Redesigning an antibody Fv against a copper-binding protein

The target is a four-helix bundle copper-binding protein from Pseudomonadota: MSQSSHSEHATQTCIDACNLCHQICLHTAMTHCIETSGKHVKAKHLRLMINCAEICQTTGNFQLTGSHFLPRLYELCAEICEACAAECDEIGDMNDCAVACQKCADRCRQMLGAQQ

The starting heavy chain (HC) and light chain (LC), each numbered sequentially, are: VH: QVQLQQSDAELVKPGASVKISCKASGYTFTDYSMHWAKQKPEQGLEWIGYINPENGNTKYNEKFKGKATLTADKSSSTAYMQLNSLTSEDSAVYFCKREGISHWGQGTTLTVSS VL: DIQMTQSPASLSVSVGETVTITCRASENIYRLVAWYQQKQGKSPQLLVYAARFLADGVPSRFSGSGSGTQYSLKINSLQSEDFGSYYCQHRIDDPLTFGGGTRLEIK

Computed backbone of the complex, before any changes:
Amino acid sequence: MSQSSHSEHATQTCIDACNLCHQICLHTAMTHCIETSGKHVKAKHLRLMINCAEICQTTGNFQLTGSHFLPRLYELCAEICEACAAECDEIGDMNDCAVACQKCADRCRQMLGAQQ
Amino acid sequence: QVQLQQSDAELVKPGASVKISCKASGYTFTDYSMHWAKQKPEQGLEWIGYINPENGNTKYNEKFKGKATLTADKSSSTAYMQLNSLTSEDSAVYFCKREGISHWGQGTTLTVSS
Amino acid sequence: DIQMTQSPASLSVSVGETVTITCRASENIYRLVAWYQQKQGKSPQLLVYAARFLADGVPSRFSGSGSGTQYSLKINSLQSEDFGSYYCQHRIDDPLTFGGGTRLEIK
């Protein structure tokens, strides 16, 4: 097994955060927000959670392929995740989703800073 | 429009108990946990704990275990905090606050004096 | 428990000045921090959530920033209605502790 550099560790950490954020956002949107509608559902909130799930999955996949579009994707993913986390915090009772989104945003901004 | 209406100020003797109420309106009461906070002028705000009115589950700041008991009545959309074995250190303004970040009750002043 | 260290404890400033209040968390709170304004005799009112998002109706002269363990609330062009106390609160897990507060007095 070849030894990895610090940037390979950072990349894998970002991939893991993206995958977790994708899973939590999609699961929360499809279970809690849809099924407990009086608690979590406004159209803009649901839309933001779905967009967050989508961008996180895409960012994870582009990291696996080594896409040269990653800098722009990292920036967008971080912005969407930060907005999603803020919405989850404002509504309440969604702390796991809020933390996962902020961790993903942190990792994406870390990756963006390392490439510049 | 979310509103949290707390019970009136209380003046009580040391050693007594008091029960402060927080009546919720403008949202589905059981969808959000109700938090409580204590404020003394020189000590600022302290988080006491919360109750989930759907299932009655509570969590307390360790400092307030044994001092505070949180309950909720679904039928009246009202959360309660009972404070036991009152001392002058319990004199404060107490707030209820809905889970999330923007909805506070108006506060209930508790004065414990001999 | 996560501790929030808020500074300064008090501040006396003139209308029109710019004020910065800071909070330091004892560990990473991932920008899950709220800022509240409290007028004398009133309940706290939300100004900023998730470190940088303004609550509805809050004037744009208020702004929040920070990451990791360091967070700030900034008030540009301070107005006479801005006097009162300010508190940060982390919102990552229980207990949701507050900073010690900052009393802002207008000259």

All structures and binding outcomes here are computed, not measured.

LC Y30 touches target K103, LC L32 nestles among target D89, A98, V99 and Q102, and LC R52 pairs with target E82. Do LC Y30V, L32N and R52Q make the binder stick better? No, predicted binding is far worse. No reliable pose emerges, perhaps because the changes sacrifice both nonpolar packing and a salt bridge.

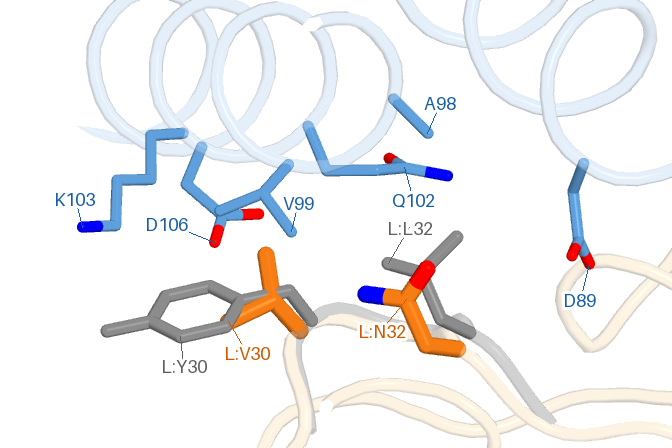
LC L32N and Y30V overlaid on the parent pose, with old side chains gray, new ones orange, and target residues including D89, V99 and K103 blue. Throughout, dashed lines are the polar contacts of just the one model drawn; the description keeps to bonds found in a majority of the models.

HC S33 and LC D93 lack steady contacts, while LC I92 grazes target N95 and V99. Could HC S33N with LC I92V and D93N boost affinity? Yes, predicted binding improves, and this becomes the parent sequence. HC N33 hydrogen-bonds to target D93, and LC Y30 gains target V99. Both may help, though no change is tested alone.

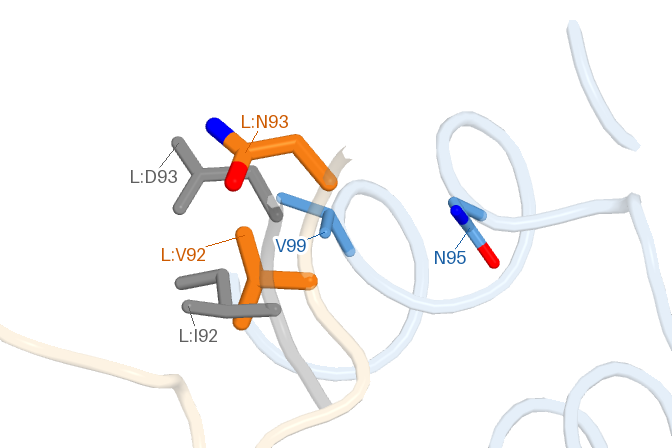
LC I92V and D93N beside target N95 and V99.

HC Y32 brushes target K39 and H40, framework LC Y49 rests on target A86 and E90, and LC R52 pairs with target E82. Are HC Y32F, LC Y49W and LC R52P a gain, loss or wash? A predicted loss. LC W49 keeps its packing, but the bridges from LC R52 to E82 and LC R31 to target D106 disappear, a likely cost.

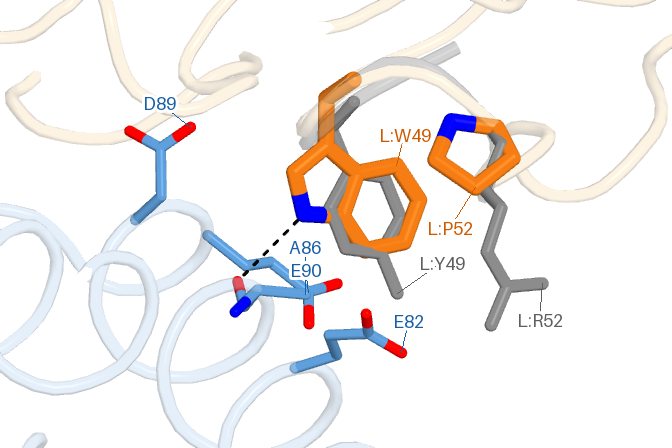
LC Y49W and R52P near target E82, A86 and E90.

HC I101 touches target E90, LC A50 touches target A86, and LC R91 bridges to target D89. How do HC I101T, LC A50P and LC R91Y affect binding strength? It falls sharply in the prediction, with no dependable pose. Leaving D89 without its positive partner is one plausible cause.

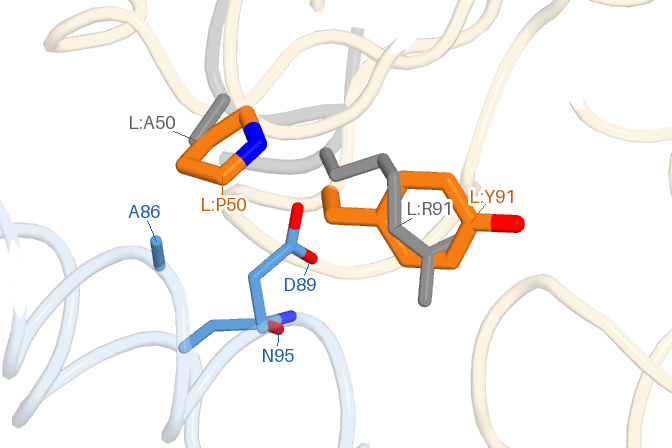
LC A50P and R91Y overlaid on the parent pose near target A86 and D89.

In CDR-L1, LC R31 bridges to target E82 and D106 and hydrogen-bonds to Q102, while LC L32 covers the patch around target A98. Do LC R31L and L32M weaken the binder? Yes, it is predicted to be far weaker, with no settled placement. Leucine cannot pair with the two acids, which probably matters.

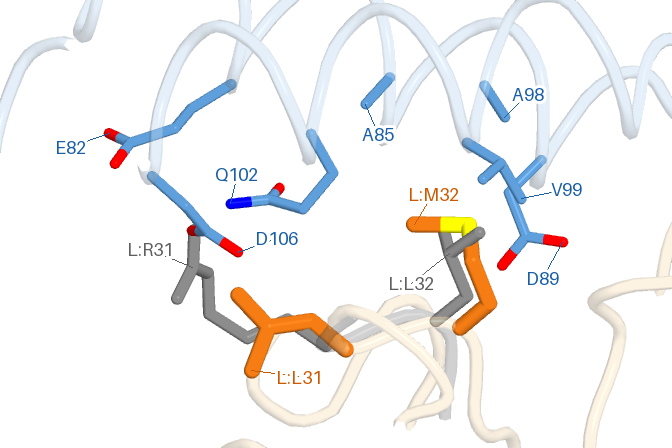
LC R31L and L32M near target E82, A98 and D106.

HC N33 bonds to target D93, LC R31 pairs with target E82 and D106, and LC A50 meets target A86. Do HC N33K, LC R31F and LC A50R improve binding? No, modelled binding is much worse and the pose uncertain. Phenylalanine forfeits the salt bridges, and arginine may crowd A86.

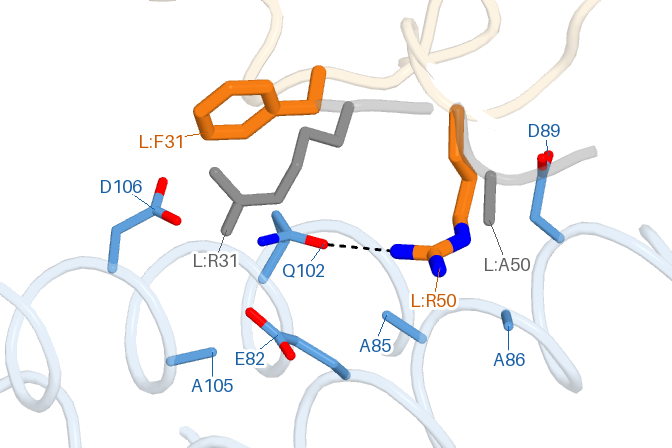
LC R31F and A50R near target E82, A86 and D106.

In CDR-H3, HC G100 skims target D89 through G92 and HC I101 touches E90; LC F53 covers target E82 and A86. Could HC G100S, HC I101K and LC F53K raise affinity? No, predicted binding stays about level, so the parent sequence stands. HC S100 bonds to the E90 backbone, possibly offsetting the reduced packing of both lysines.

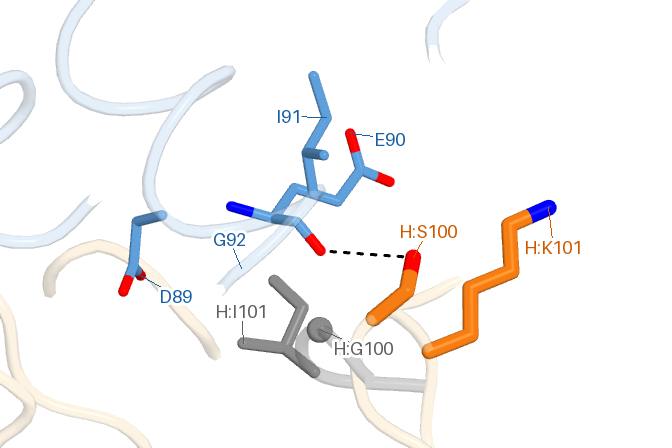
HC G100S and I101K beside target D89 through G92.

LC R31, R52 and R91 form salt bridges with target E82, D106 and D89 between them. Gain, loss or wash for LC R31V, R52L and R91K? A large predicted loss, without a credible pose. Removing two positive charges likely undermines recognition of this acidic surface.

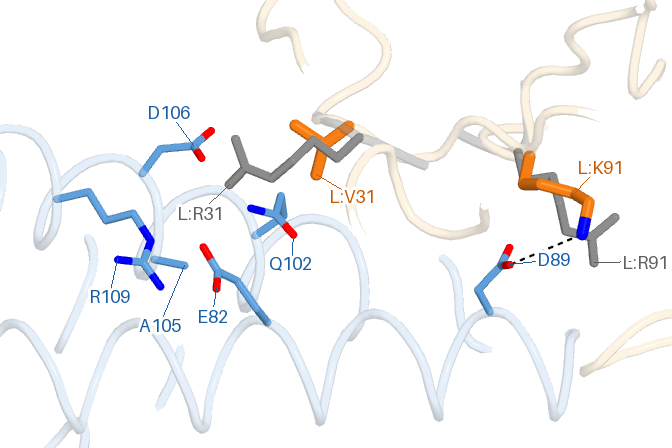
LC R31V and R91K near target E82, D89 and D106.

HC Y32 grazes target K39 and H40, LC Y30 lies on target V99, Q102 and K103, and LC L32 on target D89, A98, V99 and Q102. What do HC Y32H, LC Y30N and LC L32I do? Computed binding strength decreases. LC I32 reaches only A98 and V99, and LC R31 loses target E82. These losses seem to outweigh new backbone hydrogen bonds elsewhere.

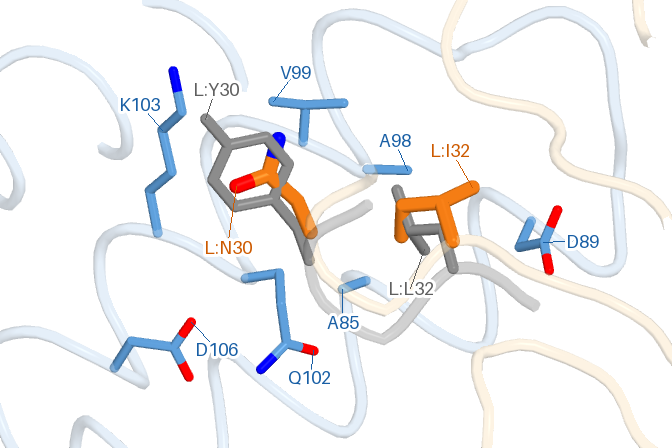
LC L32I and Y30N near target D89, V99 and K103.

HC D31 brushes target K39 and H40, LC Y30 covers target V99, Q102 and K103, and LC A50 meets target A86. Do HC D31L, LC Y30H and LC A50G make a weaker binder? Yes, far weaker by prediction. The pose is unresolved, but the smaller LC side chains may leave packing gaps.

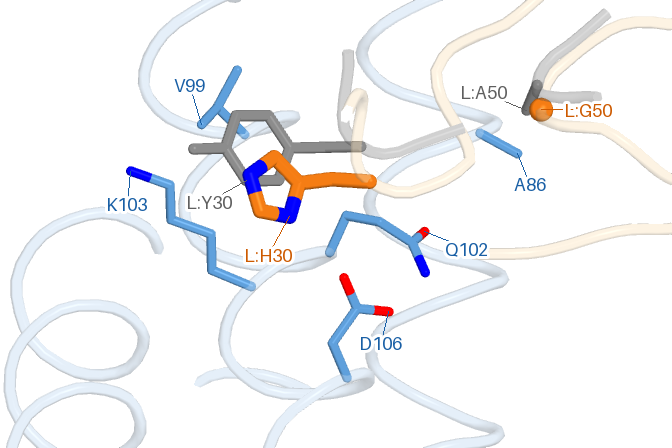
LC Y30H and A50G near target A86, V99 and K103.

HC D31 skims target K39 and H40, LC Y30 lies along the target's V99 helix, and LC R91 pairs with target D89. Do HC D31S, LC Y30M and LC R91E help the binder stick? No, predicted binding is far worse, with no trustworthy pose. The new glutamate probably repels D89.

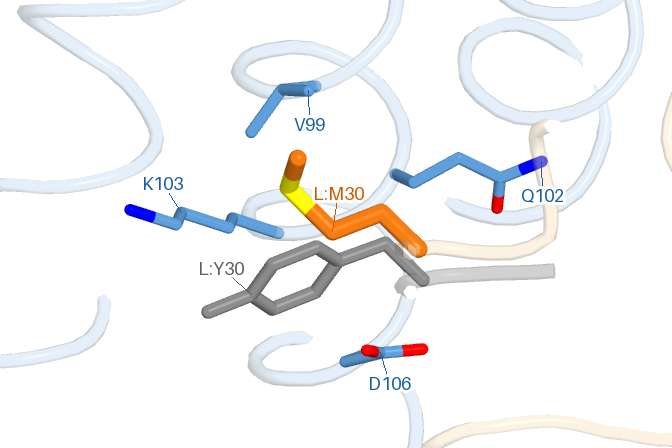
LC Y30M overlaid on the parent pose near target V99, Q102 and K103.

HC D31 only grazes target K39 and H40, and HC Y50 has no steady contact. Could HC D31Y and Y50W boost affinity? No, it is expected to stay about level, and neither change is kept. HC Y31 leans on H40, apparently to little effect, while HC W50 finds no partner.

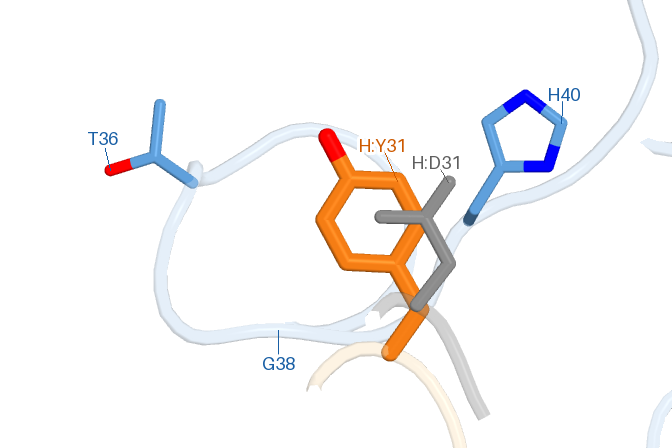
HC D31Y near target T36, G38 and H40.

HC Y32 brushes target K39 and H40, LC R31 bridges target E82 and D106, and LC Y49 covers target A86 and E90. Are HC Y32F, LC R31Y and LC Y49N a gain, loss or wash? A large computed loss. LC Y31 hydrogen-bonds to D106, likely a poor substitute for two salt bridges, and the shorter LC N49 hardly reaches the target.

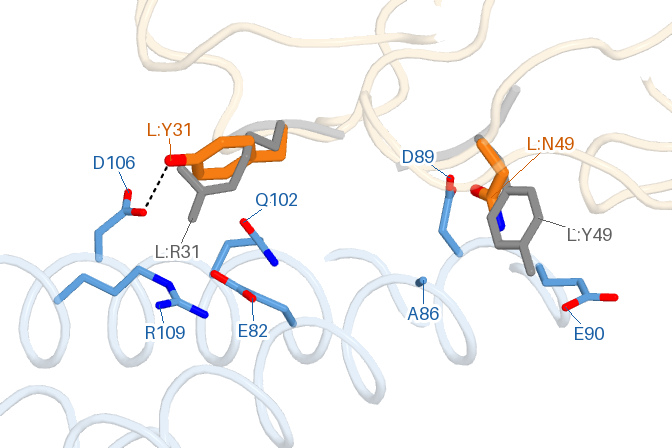
LC R31Y and Y49N near target E82, A86, E90 and D106.

HC Y32 skims target K39 and H40, and HC I101 touches target E90. How do HC Y32L and I101V affect binding? Predicted strength increases, and both changes enter the parent sequence. HC V101 lies against target D89 and E90, forming a backbone-to-backbone hydrogen bond with E90, while HC L32 makes only light contact. The smaller valine may let the loop settle closer.

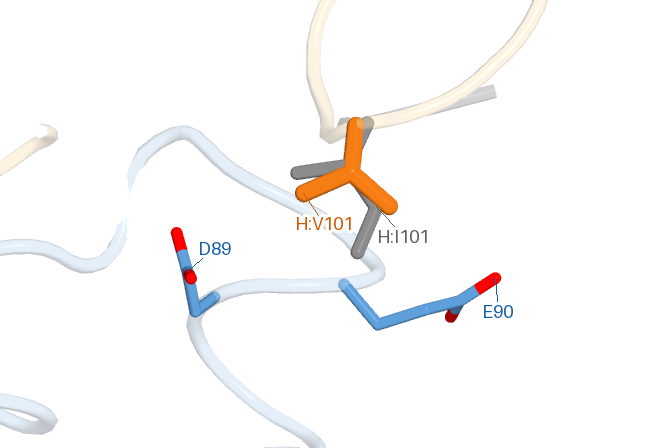
HC I101V beside target D89 and E90.

HC V101 holds target D89 and E90, LC Y49 covers target A86 and E90, and LC N93 grazes target N95. Do HC V101K, LC Y49R and LC N93Y weaken binding? Yes, greatly, in the prediction. LC R49 gains bridges to target E87 and E90 but leaves A86, and HC K101 loses its backbone bond and approaches target K42. Lost packing and repulsion may outweigh the new bridges.

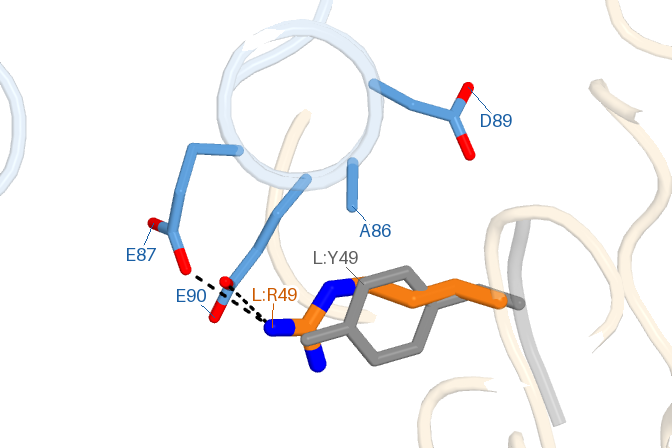
LC Y49R near target A86, E87 and E90.

HC D31 now skims target T36, S37, G38 and H40, while HC E54 and S102 lack steady contacts. Do HC D31P, E54G and S102A make the binder stick better? Yes, predicted binding improves, giving a new parent sequence. HC P31 rests on T36, and HC L32 and the HC E99 backbone engage target K39. Proline may steady CDR-H1; contacts explain no role for the other two changes.

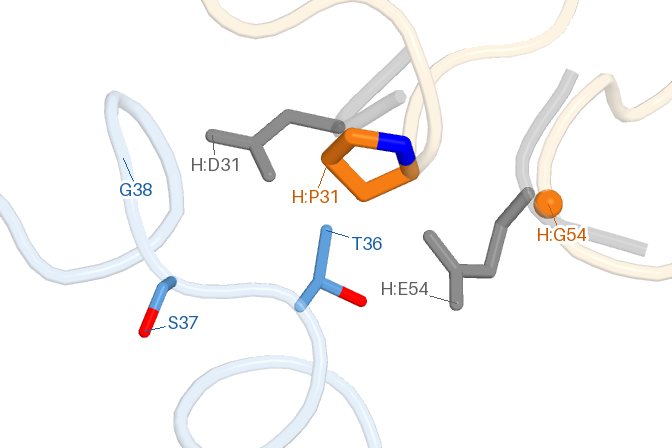
HC D31P and E54G with target T36, S37 and G38.

HC N33 bonds to target D93, HC E99 to target K39 and the D93 backbone, and HC V101 to the backbone of target E90. Could HC N33S, E99R and V101F boost affinity? No, it is predicted to drop steeply. HC S33 still bonds to D93, but HC R99 loses the hydrogen bonds, and HC F101 shifts to target H40, perhaps too bulky for the valine's place.

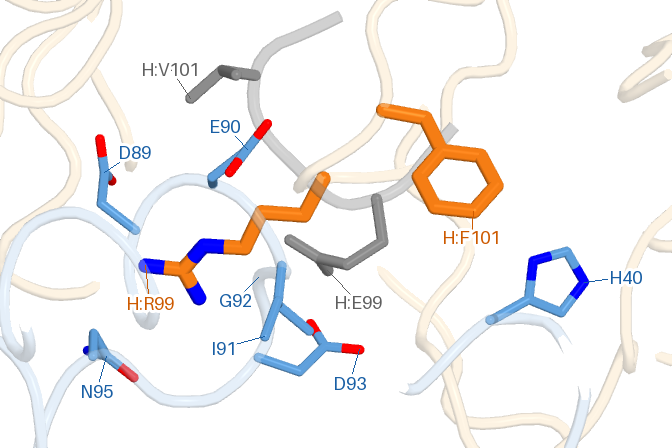
HC E99R and V101F near target H40, E90 and D93.

HC E99 holds the target's G92–D93 loop, and LC L32 fills the patch around target A98 and V99. Gain, loss or wash for HC E99K with LC L32N? A large predicted loss, with no convincing pose. Disrupted loop bonds and a polar group at a packing site could both contribute.

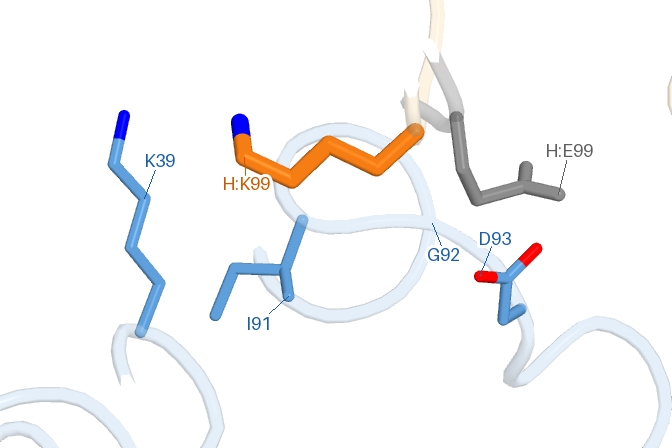
HC E99K near target K39, G92 and D93.

The best design, predicted to bind far better than the start, carries HC D31P, Y32L, S33N, E54G, I101V and S102A with LC I92V and D93N: VH: QVQLQQSDAELVKPGASVKISCKASGYTFTPLNMHWAKQKPEQGLEWIGYINPGNGNTKYNEKFKGKATLTADKSSSTAYMQLNSLTSEDSAVYFCKREGVAHWGQGTTLTVSS VL: DIQMTQSPASLSVSVGETVTITCRASENIYRLVAWYQQKQGKSPQLLVYAARFLADGVPSRFSGSGSGTQYSLKINSLQSEDFGSYYCQHRVNDPLTFGGGTRLEIK

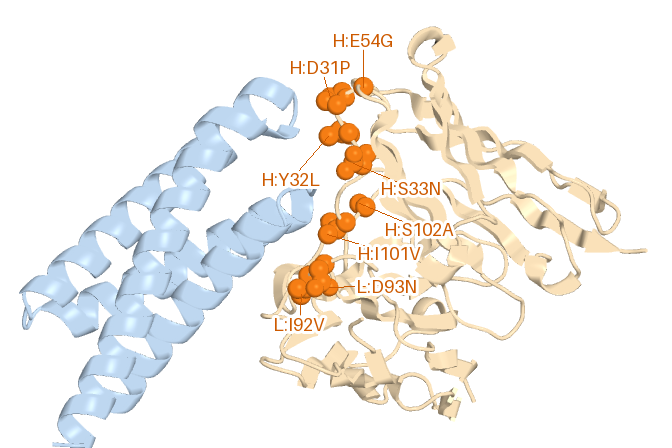
The final complex, with the target pale blue, the binder pale orange and changed side chains as orange spheres.

The predictions favor keeping the light chain's arginines opposite the target's acids: LC R31 for E82 and D106, LC R52 for E82, and LC R91 for D89. They also favor aromatic LC Y30 and nonpolar LC L32 along the helix bearing target V99, with aromatic LC Y49 and small LC A50 over target A86.

The heavy chain offers more room for change. The favored combination places HC P31 and L32 against target T36 and K39, hydrogen-bonding HC N33 and E99 at target D93, and compact HC V101 against target E90.

The predictions disfavor variants that remove those arginines, replace LC L32 or put a bulky ring in place of HC V101. Extra positive charge is no general remedy for this acidic surface, since variants introducing it at HC E99, LC Y49 or LC A50 all fare much worse. Because every variant combines changes, each single-position preference remains an inference.